Interviewer: The target is an XMAP215/Dis1/CLASP TOG domain-containing protein from Pancrustacea, possibly just one domain of it. Its sequence is: MEEDTEYKKLPIDERCVHKLWKARVSGYEDAAKLFRQIDEEKSPEWNKYLGLIKKFVVDSNAMAQEKGLEAALVYIENAGCAGKTVGDVMPGIV

The starting binder is a nanobody, numbered sequentially like the target: QVQLVESGGGLVQPGGSLRLSCVASGFTVSDAAMNWFRQAPGKEREFVAGVFVLLPRPYYADSVKGRFTVSRDDAKNTVYLQMNSLKPEDTGVYYCKRRAIGEPYALWGQGTQVTVSS

Backbone model:
């Protein structure tokens, strides 16, 4: 029996801050896929997540934190403004 | 100045294989994320596979996982995409992309056409 996955209908950014850790993992995985897919440096999606990725790396759940860290690293490698972003998230990563 | 040149595209039947090459000039391929994207007619460009600086392993889109392999040859400053078990859905122009951390713009190659058809 699959557990309840109604959170998968929520937007990625809402899943990334959800109260359920499995919802946050789902959000982080989809955020990472999105960040790899964006091929435009000025996409508004980059700004949408800029303020959230600091929270990705400090998730209180150990399994969610691993996925949050991965998503943050994908963001850093792909965003055109990554220099500013690195300064914002570096404390959480180390 | 930096440059990427793709090659190795062509016409193949379903089930066939192709190996794409992306030759880099003006930088070392291990210094940046090196990605493959593709664009089918009438569709937006989509991520296919990549190798990264911060992330330890290659990553593949779900649609190609298990069929495609991305690799680097540092001696030749080249990134490869080995494409096996090709399907008509794999048809499109394949682009190599360089993304360096801290640089505002990515570098794209001009693309190589892959056509999978009976």
């Amino acid at each position: 029996m699959e557990e309840d996955t109604e959170y998968k209908k929520l937007p990625i950014d809402e899943r990334c801050v959800h109260k359920l850790w499995k919802a946050r993992v789902s959000g982080y995985e989809d955020a990472a896929k999105l960040f790899r897919q964006i091929d435009e440096e000025k996409s508004p999606e980059w700004n949408k997540y800029l303020g959230l990725i600091k929270k990705f790396v400090v998730d209180s759940n150990a399994m969610a934190q691993e996925k949050g860290l991965e998503a943050a690293l994908v963001y850093i490698e792909n965003a055109g403004c990554a220099g500013k972003t690195v300064g914002d998230v570096m404390p959480g990563i180390v | 100045q930096v440059q990427l040149v793709e090659s190795g595209g062509g016409l193949v039947q379903p089930g066939g294989s192709l190996r794409l090459s992306c030759v880099a000039s003006g930088f070392t391929v291990s210094d940046a994320a090196m990605n493959w994207f593709r664009q089918a007619p009438g569709k937006e460009r989509e991520f296919v596979a990549g190798v990264f600086v911060l992330l330890p392993r290659p990553y593949y889109a779900d649609s190609v996982k298990g069929r495609f392999t991305v690799s680097r040859d540092d001696a030749k400053n080249t990134v490869y995409l080995q494409m096996n078990s090709l399907k008509p859905e794999d048809t499109g122009v394949y682009y190599c992309k360089r993304r360096a951390i801290g640089e505002p713009y990515a570098l794209w190659g001009q693309g190589t056409q892959v056509t999978v058809s009976s």

How does it sit?

Designer: Every structure and binding effect here is predicted rather than measured. The binder's CDR2 lies against a helical stretch of the target, with L54 and L55 on the patch around L73 and backbone hydrogen bonds to E77. From CDR3, R99 forms a salt bridge with the target's loop residue E41, and the A106 backbone hydrogen-bonds to it. The framework joins in: R45 pairs with target D39, D62 pairs with target K33, and F47 rests on target R36. This design is our first reference.

Interviewer: What does R99G do to the binder?

Designer: It is predicted to weaken binding. The arginine pairs with target E41 and lies against N78, and glycine has no side chain for either job. The variant has no reliable modelled placement, so its contacts are unknown.

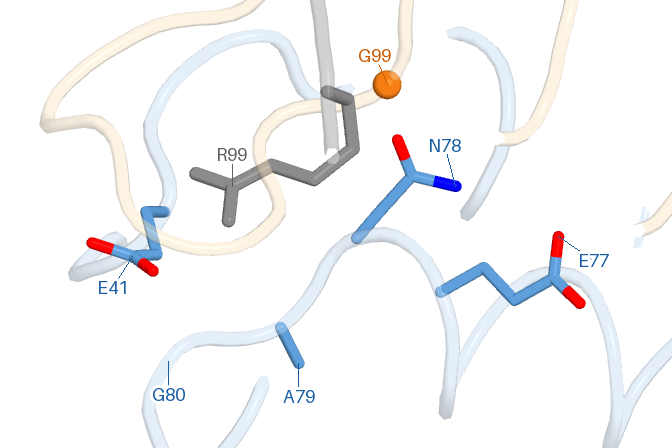
R99G near target E41, E77 and N78, with the old side chain gray, the new one orange and target residues blue. Throughout, dashed lines are the polar contacts of just the one model drawn; the discussion ignores those that don't recur across predictions.

Interviewer: And F52R/V53R, in CDR2?

Designer: Computed binding goes down. In the reference, F52 rests against target E77 and the V53 backbone hydrogen-bonds to it. Arginines might seem natural partners for a glutamate, but no dependable arrangement emerges, and neither change can be blamed alone.

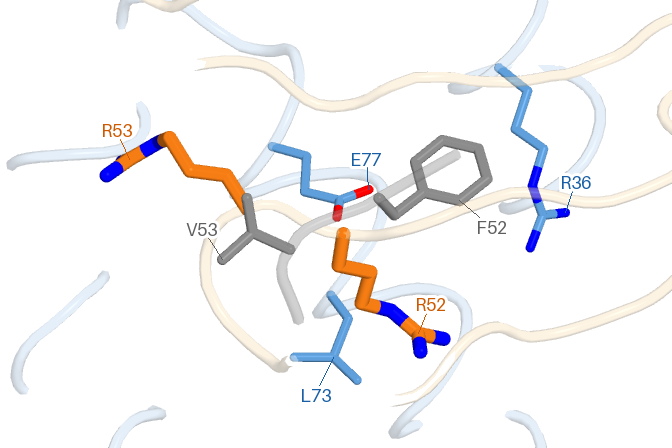
F52R/V53R with target R36, L73 and E77.

Interviewer: What about R99N/G102N, in CDR3?

Designer: This variant is predicted to bind more weakly. N99 stays against target N78 but gives up the salt bridge to E41. G102 grazes target A82 and G83, whereas N102 finds no lasting partner. The whole binder shifts, and its R45 and F47 lose their backbone hydrogen bonds to target Q37.

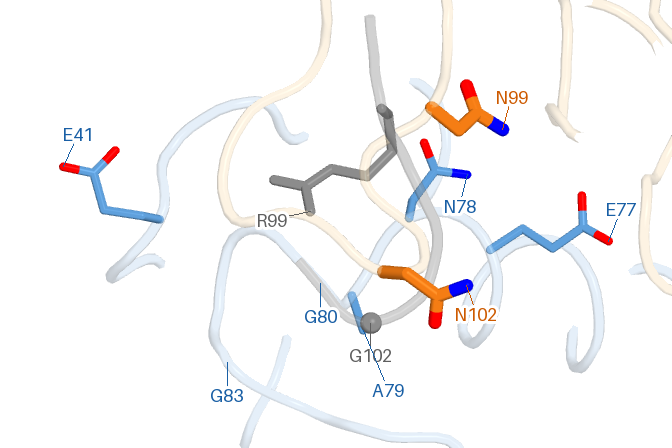
R99N/G102N with target E41, N78 and G83.

Interviewer: How does F52Y/Y105N fare?

Designer: Predicted binding is improved, making this the reference. Y52 keeps the ring against target E77 and adds a hydrogen bond to R36. N105 only brushes target E41, where the tyrosine made fuller contact, and binder N35 in CDR1 gains a hydrogen bond to target N78. The new hydroxyl is a plausible contributor, though the changes come together.

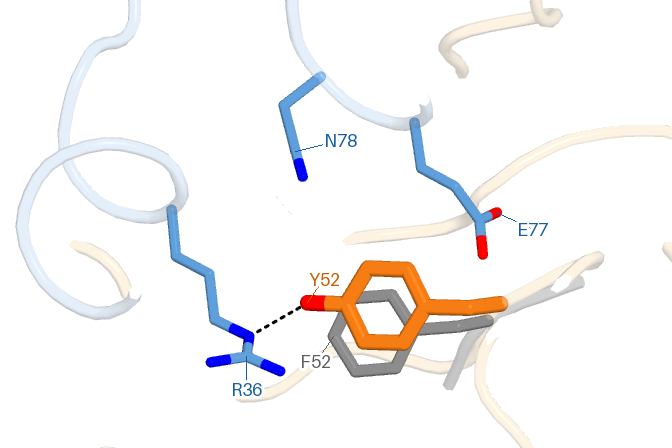
F52Y with target R36, E77 and N78.

Interviewer: From there, what does L55V/Y59F do?

Designer: Computed binding drops sharply, with no trustworthy placement. In the reference, L55 covers target L73 and V74, and Y59 lies on R36. Valine has a shorter reach and phenylalanine lacks the hydroxyl, so either could matter.

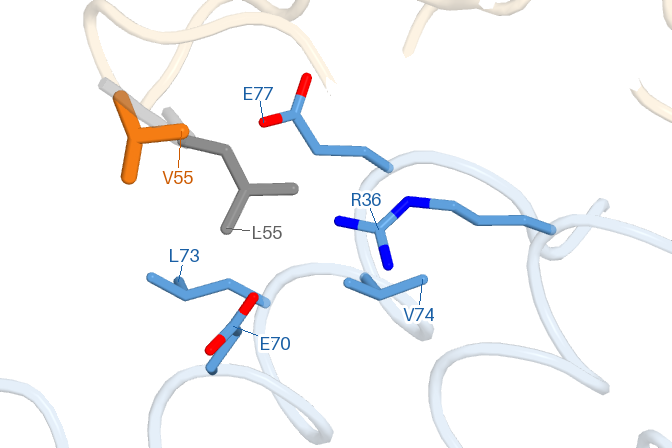
L55V, with the variant laid onto the earlier design's pose, near target L73, V74 and E77.

Interviewer: And Y59Q/R99N?

Designer: It is predicted to bind more tightly and becomes the reference. Q59 stays against target R36 and now hydrogen-bonds to it, while binder Y52 switches its hydrogen bond from R36 to N78. N99 replaces the salt bridge to target E41 with a hydrogen bond and still touches N78. So position 99 can do without a charge, and the earlier R99N setback may reflect G102N or the different surroundings.

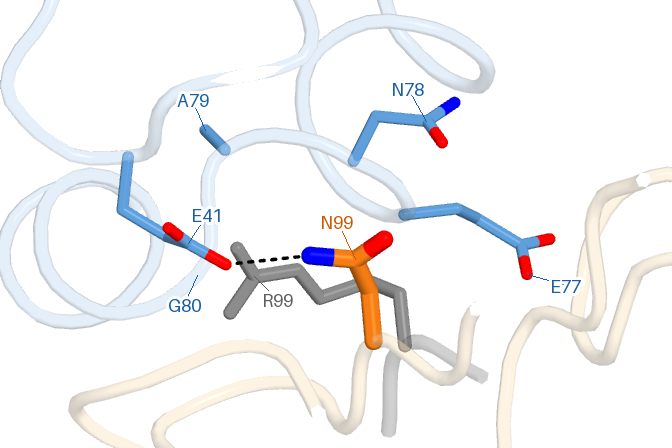
R99N with target E41, E77 and N78.

Interviewer: What happens with Y52R/L55I?

Designer: Predicted binding is greatly reduced, and the binder's position becomes uncertain. The changes remove a tyrosine that lies on target V74 and E77 and bonds to N78, and reshape a leucine touching E70 and L73. Isoleucine is just as hydrophobic, but branches nearer the backbone and may fit differently.

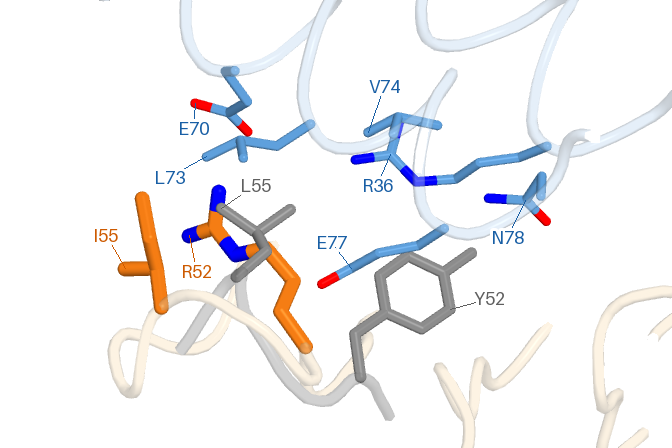
Y52R/L55I with target E70, L73, V74, E77 and N78.

Interviewer: What about N99W/N105A?

Designer: It is predicted to bind much more weakly. W99 spreads over target E41, N78 and C81 but lacks the asparagine's hydrogen bond to E41. Binder N35 and Y52 both lose their bonds to target N78. Position 105 only skims E41 either way, so I suspect the bulky ring disturbs this polar cluster.

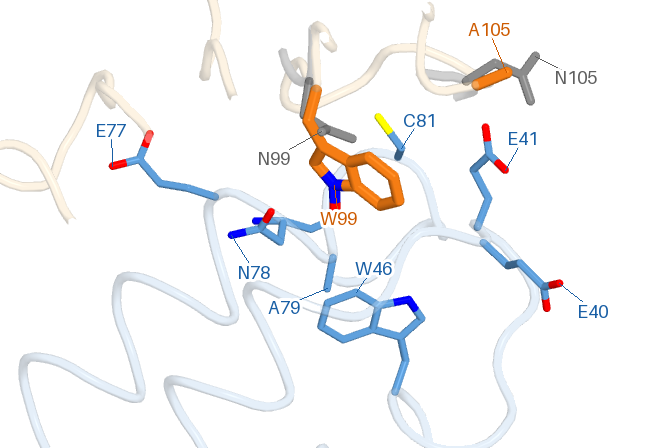
N99W/N105A with target E41, N78 and C81.

Interviewer: And Y52N/P104I?

Designer: Computed binding falls steeply. N52 still touches target E77 but loses V74 and the bond to N78. I104, like the proline, makes only glancing contact near target E41. Binder L55 also loses its backbone bond to E77, and N99 its bond to E41. Asparagine may be too short to replace tyrosine, though removing proline could also loosen CDR3.

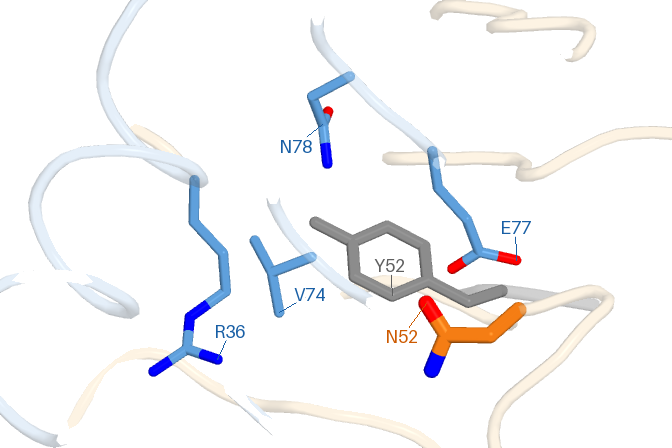
Y52N with target V74, E77 and N78.

Interviewer: How does N99Y/A106K compare?

Designer: It is predicted to weaken binding considerably. Y99 remains against target N78 but bonds to the I38 backbone instead of E41. K106 loses the alanine's backbone bond to target E41 and finds no stable partner, despite the acidic loop nearby. Binder K97 gains a bond to the target's D39 backbone, but the R45 salt bridge to D39 and the N35 bond to N78 disappear.

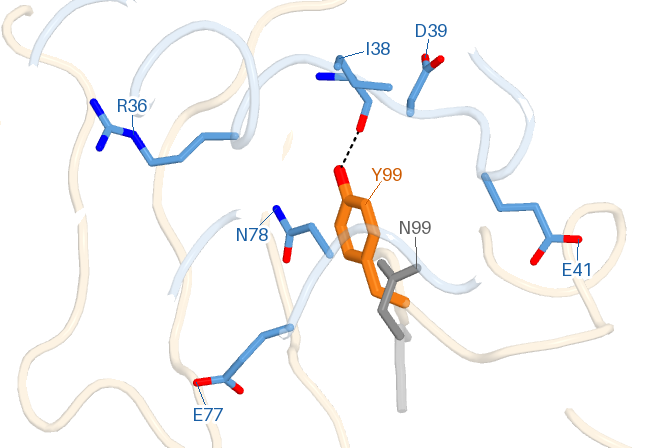
N99Y with target I38, E41 and N78.

Interviewer: And N99A/A106L, at the same positions?

Designer: Predicted binding is reduced. A99 hardly reaches target E77 and N78, while L106 settles against E40, E41 and C81. Neither keeps its hydrogen bond to E41, and the added nonpolar contact apparently does not make up for that.

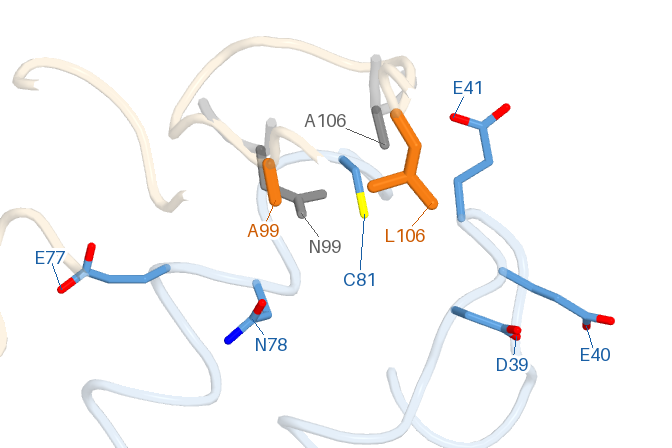
N99A/A106L with target E40, E41, N78 and C81.

Interviewer: What does Q59Y/N105S do?

Designer: Computed binding goes down. Y59 lies on target R36 without the glutamine's hydrogen bond. Binder Y52 switches back from target N78 to R36, and N99 loses its bond to E41. Since S105 is as peripheral as N105, this suggests that glutamine at 59 helps organize the neighboring bonds, without proving it.

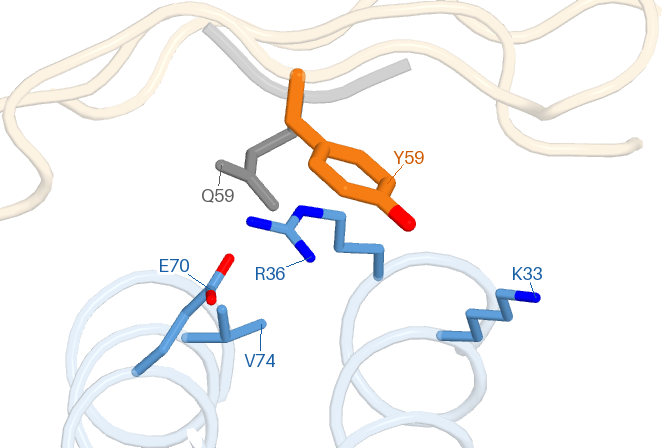
Q59Y with target R36, E70 and V74.

Interviewer: What about N35H/R57K?

Designer: This variant is predicted to bind far more weakly. H35 preserves the hydrogen bond to target N78, though binder Y52 loses its own. In CDR2, R57 forms a salt bridge with target E70, while K57 makes no persistent contact. Lysine keeps the charge but perhaps lacks the reach and geometry of arginine's guanidinium group.

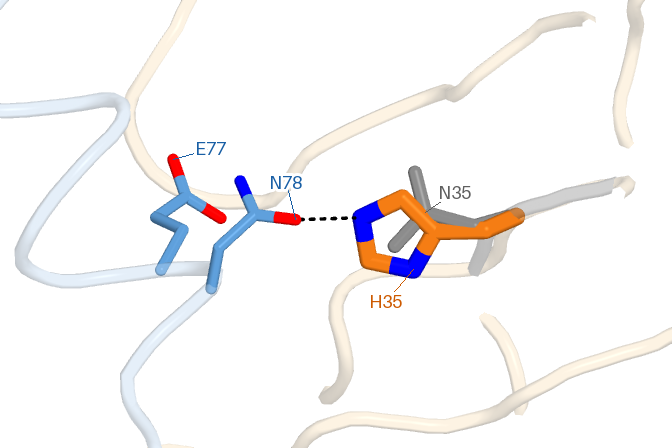
N35H with target E77 and N78.

Interviewer: And L55K on its own?

Designer: Predicted binding is sharply reduced. The lysine keeps the leucine's contacts with target E70 and L73 and the backbone bond to E77, and even adds V74. Binder N99 loses its bond to E41, but the contacts hardly explain so large a drop. One possibility is the cost of placing a charge against a hydrophobic patch, with no salt bridge to E70 in return.

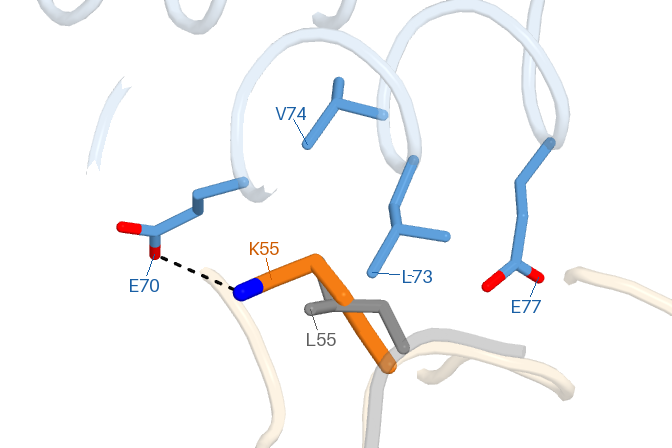
L55K with target E70, L73, V74 and E77.

Interviewer: How does Y52R/Q59Y fare?

Designer: Computed binding goes down a long way, and no credible placement results. The changes replace both the tyrosine that bonds to target N78 and the glutamine that bonds to R36. Arginine at 52 might also be repelled by R36, although it never appears as a lone change.

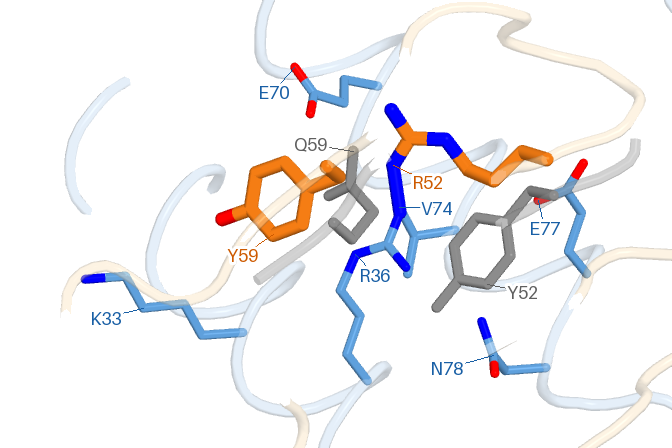
Y52R/Q59Y with target R36, E77 and N78.

Interviewer: What about A33K/Y52F?

Designer: It is predicted to weaken binding greatly, again leaving the placement unresolved. Binder A33, in CDR1, sits against target E77, where lysine may be too large. Phenylalanine at 52 cannot bond to target N78, but the starting design has it and still docks, so I suspect the lysine contributes.

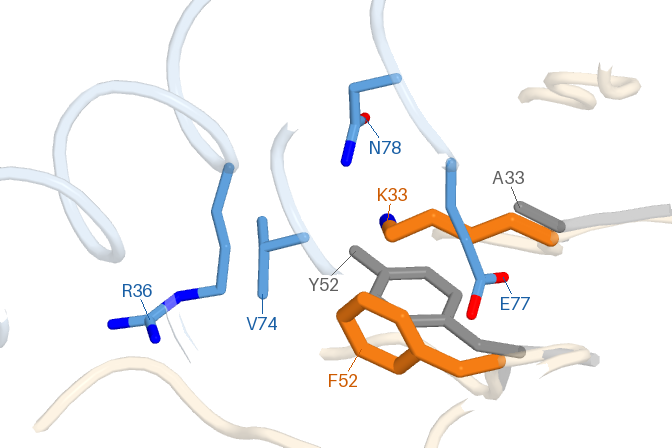
A33K/Y52F with target V74, E77 and N78.

Interviewer: And V53H?

Designer: It is predicted to strengthen binding, so it becomes the reference. H53 keeps the valine's backbone hydrogen bond to target E77. The new contacts appear in CDR3, where I101 meets target K84 and G102 forms a backbone-to-backbone bond with target G80. This single change earns the credit, but its effect seems indirect, perhaps through repositioning the neighboring loop.

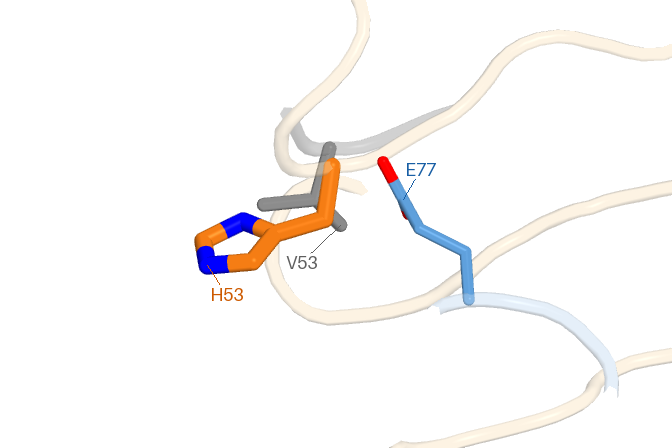
V53H with target E77.

Interviewer: Which design comes out best overall?

Designer: That one, carrying F52Y/V53H/Y59Q/R99N/Y105N. It is predicted to bind much more tightly than the start, and its modelled interface is confident. Its sequence is: QVQLVESGGGLVQPGGSLRLSCVASGFTVSDAAMNWFRQAPGKEREFVAGVYHLLPRPQYADSVKGRFTVSRDDAKNTVYLQMNSLKPEDTGVYYCKRNAIGEPNALWGQGTQVTVSS

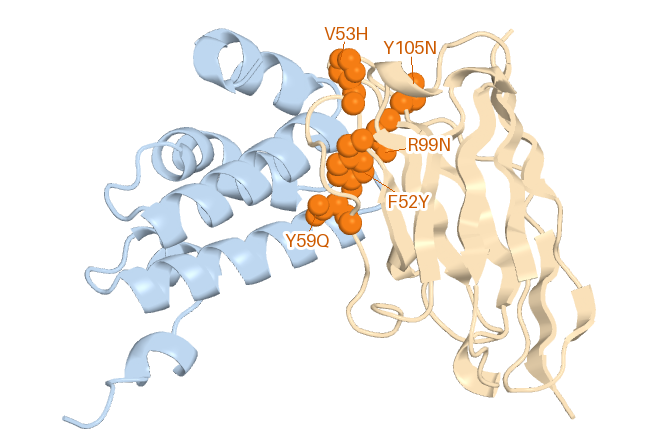
The final complex, with the target pale blue, the binder pale orange and side chains that differ from the start as orange spheres.

Interviewer: So what does this target want from a binder?

Designer: The predictions favor a hydrogen-bond network beside a snug hydrophobic contact. The CDR2 backbone at 53 to 55 holds target E77, with histidine preferred to valine at 53 and leucines at 54 and 55 covering target L73. Target N78 is best served by binder Y52 and N35, target R36 by glutamine at 59, and target E70 by arginine at 57. For target E41, the predictions favor a compact polar side chain at 99 and the backbone bond from a small residue at 106. Framework R45, F47, D62 and W108 keep their hold on target K33, R36, Q37 and D39 in the best design.

They disfavor lysine at 55 and glycine at 99, each seen as a single change. With less certainty, because the changes are paired, they also disfavor arginine at 52, bulky aromatics at 99, valine or isoleucine at 55, and longer side chains at 33 and 106. Above all, the many acidic residues on this surface do not make added positive charge a benefit: every variant that introduces a lysine or arginine is predicted to bind more weakly.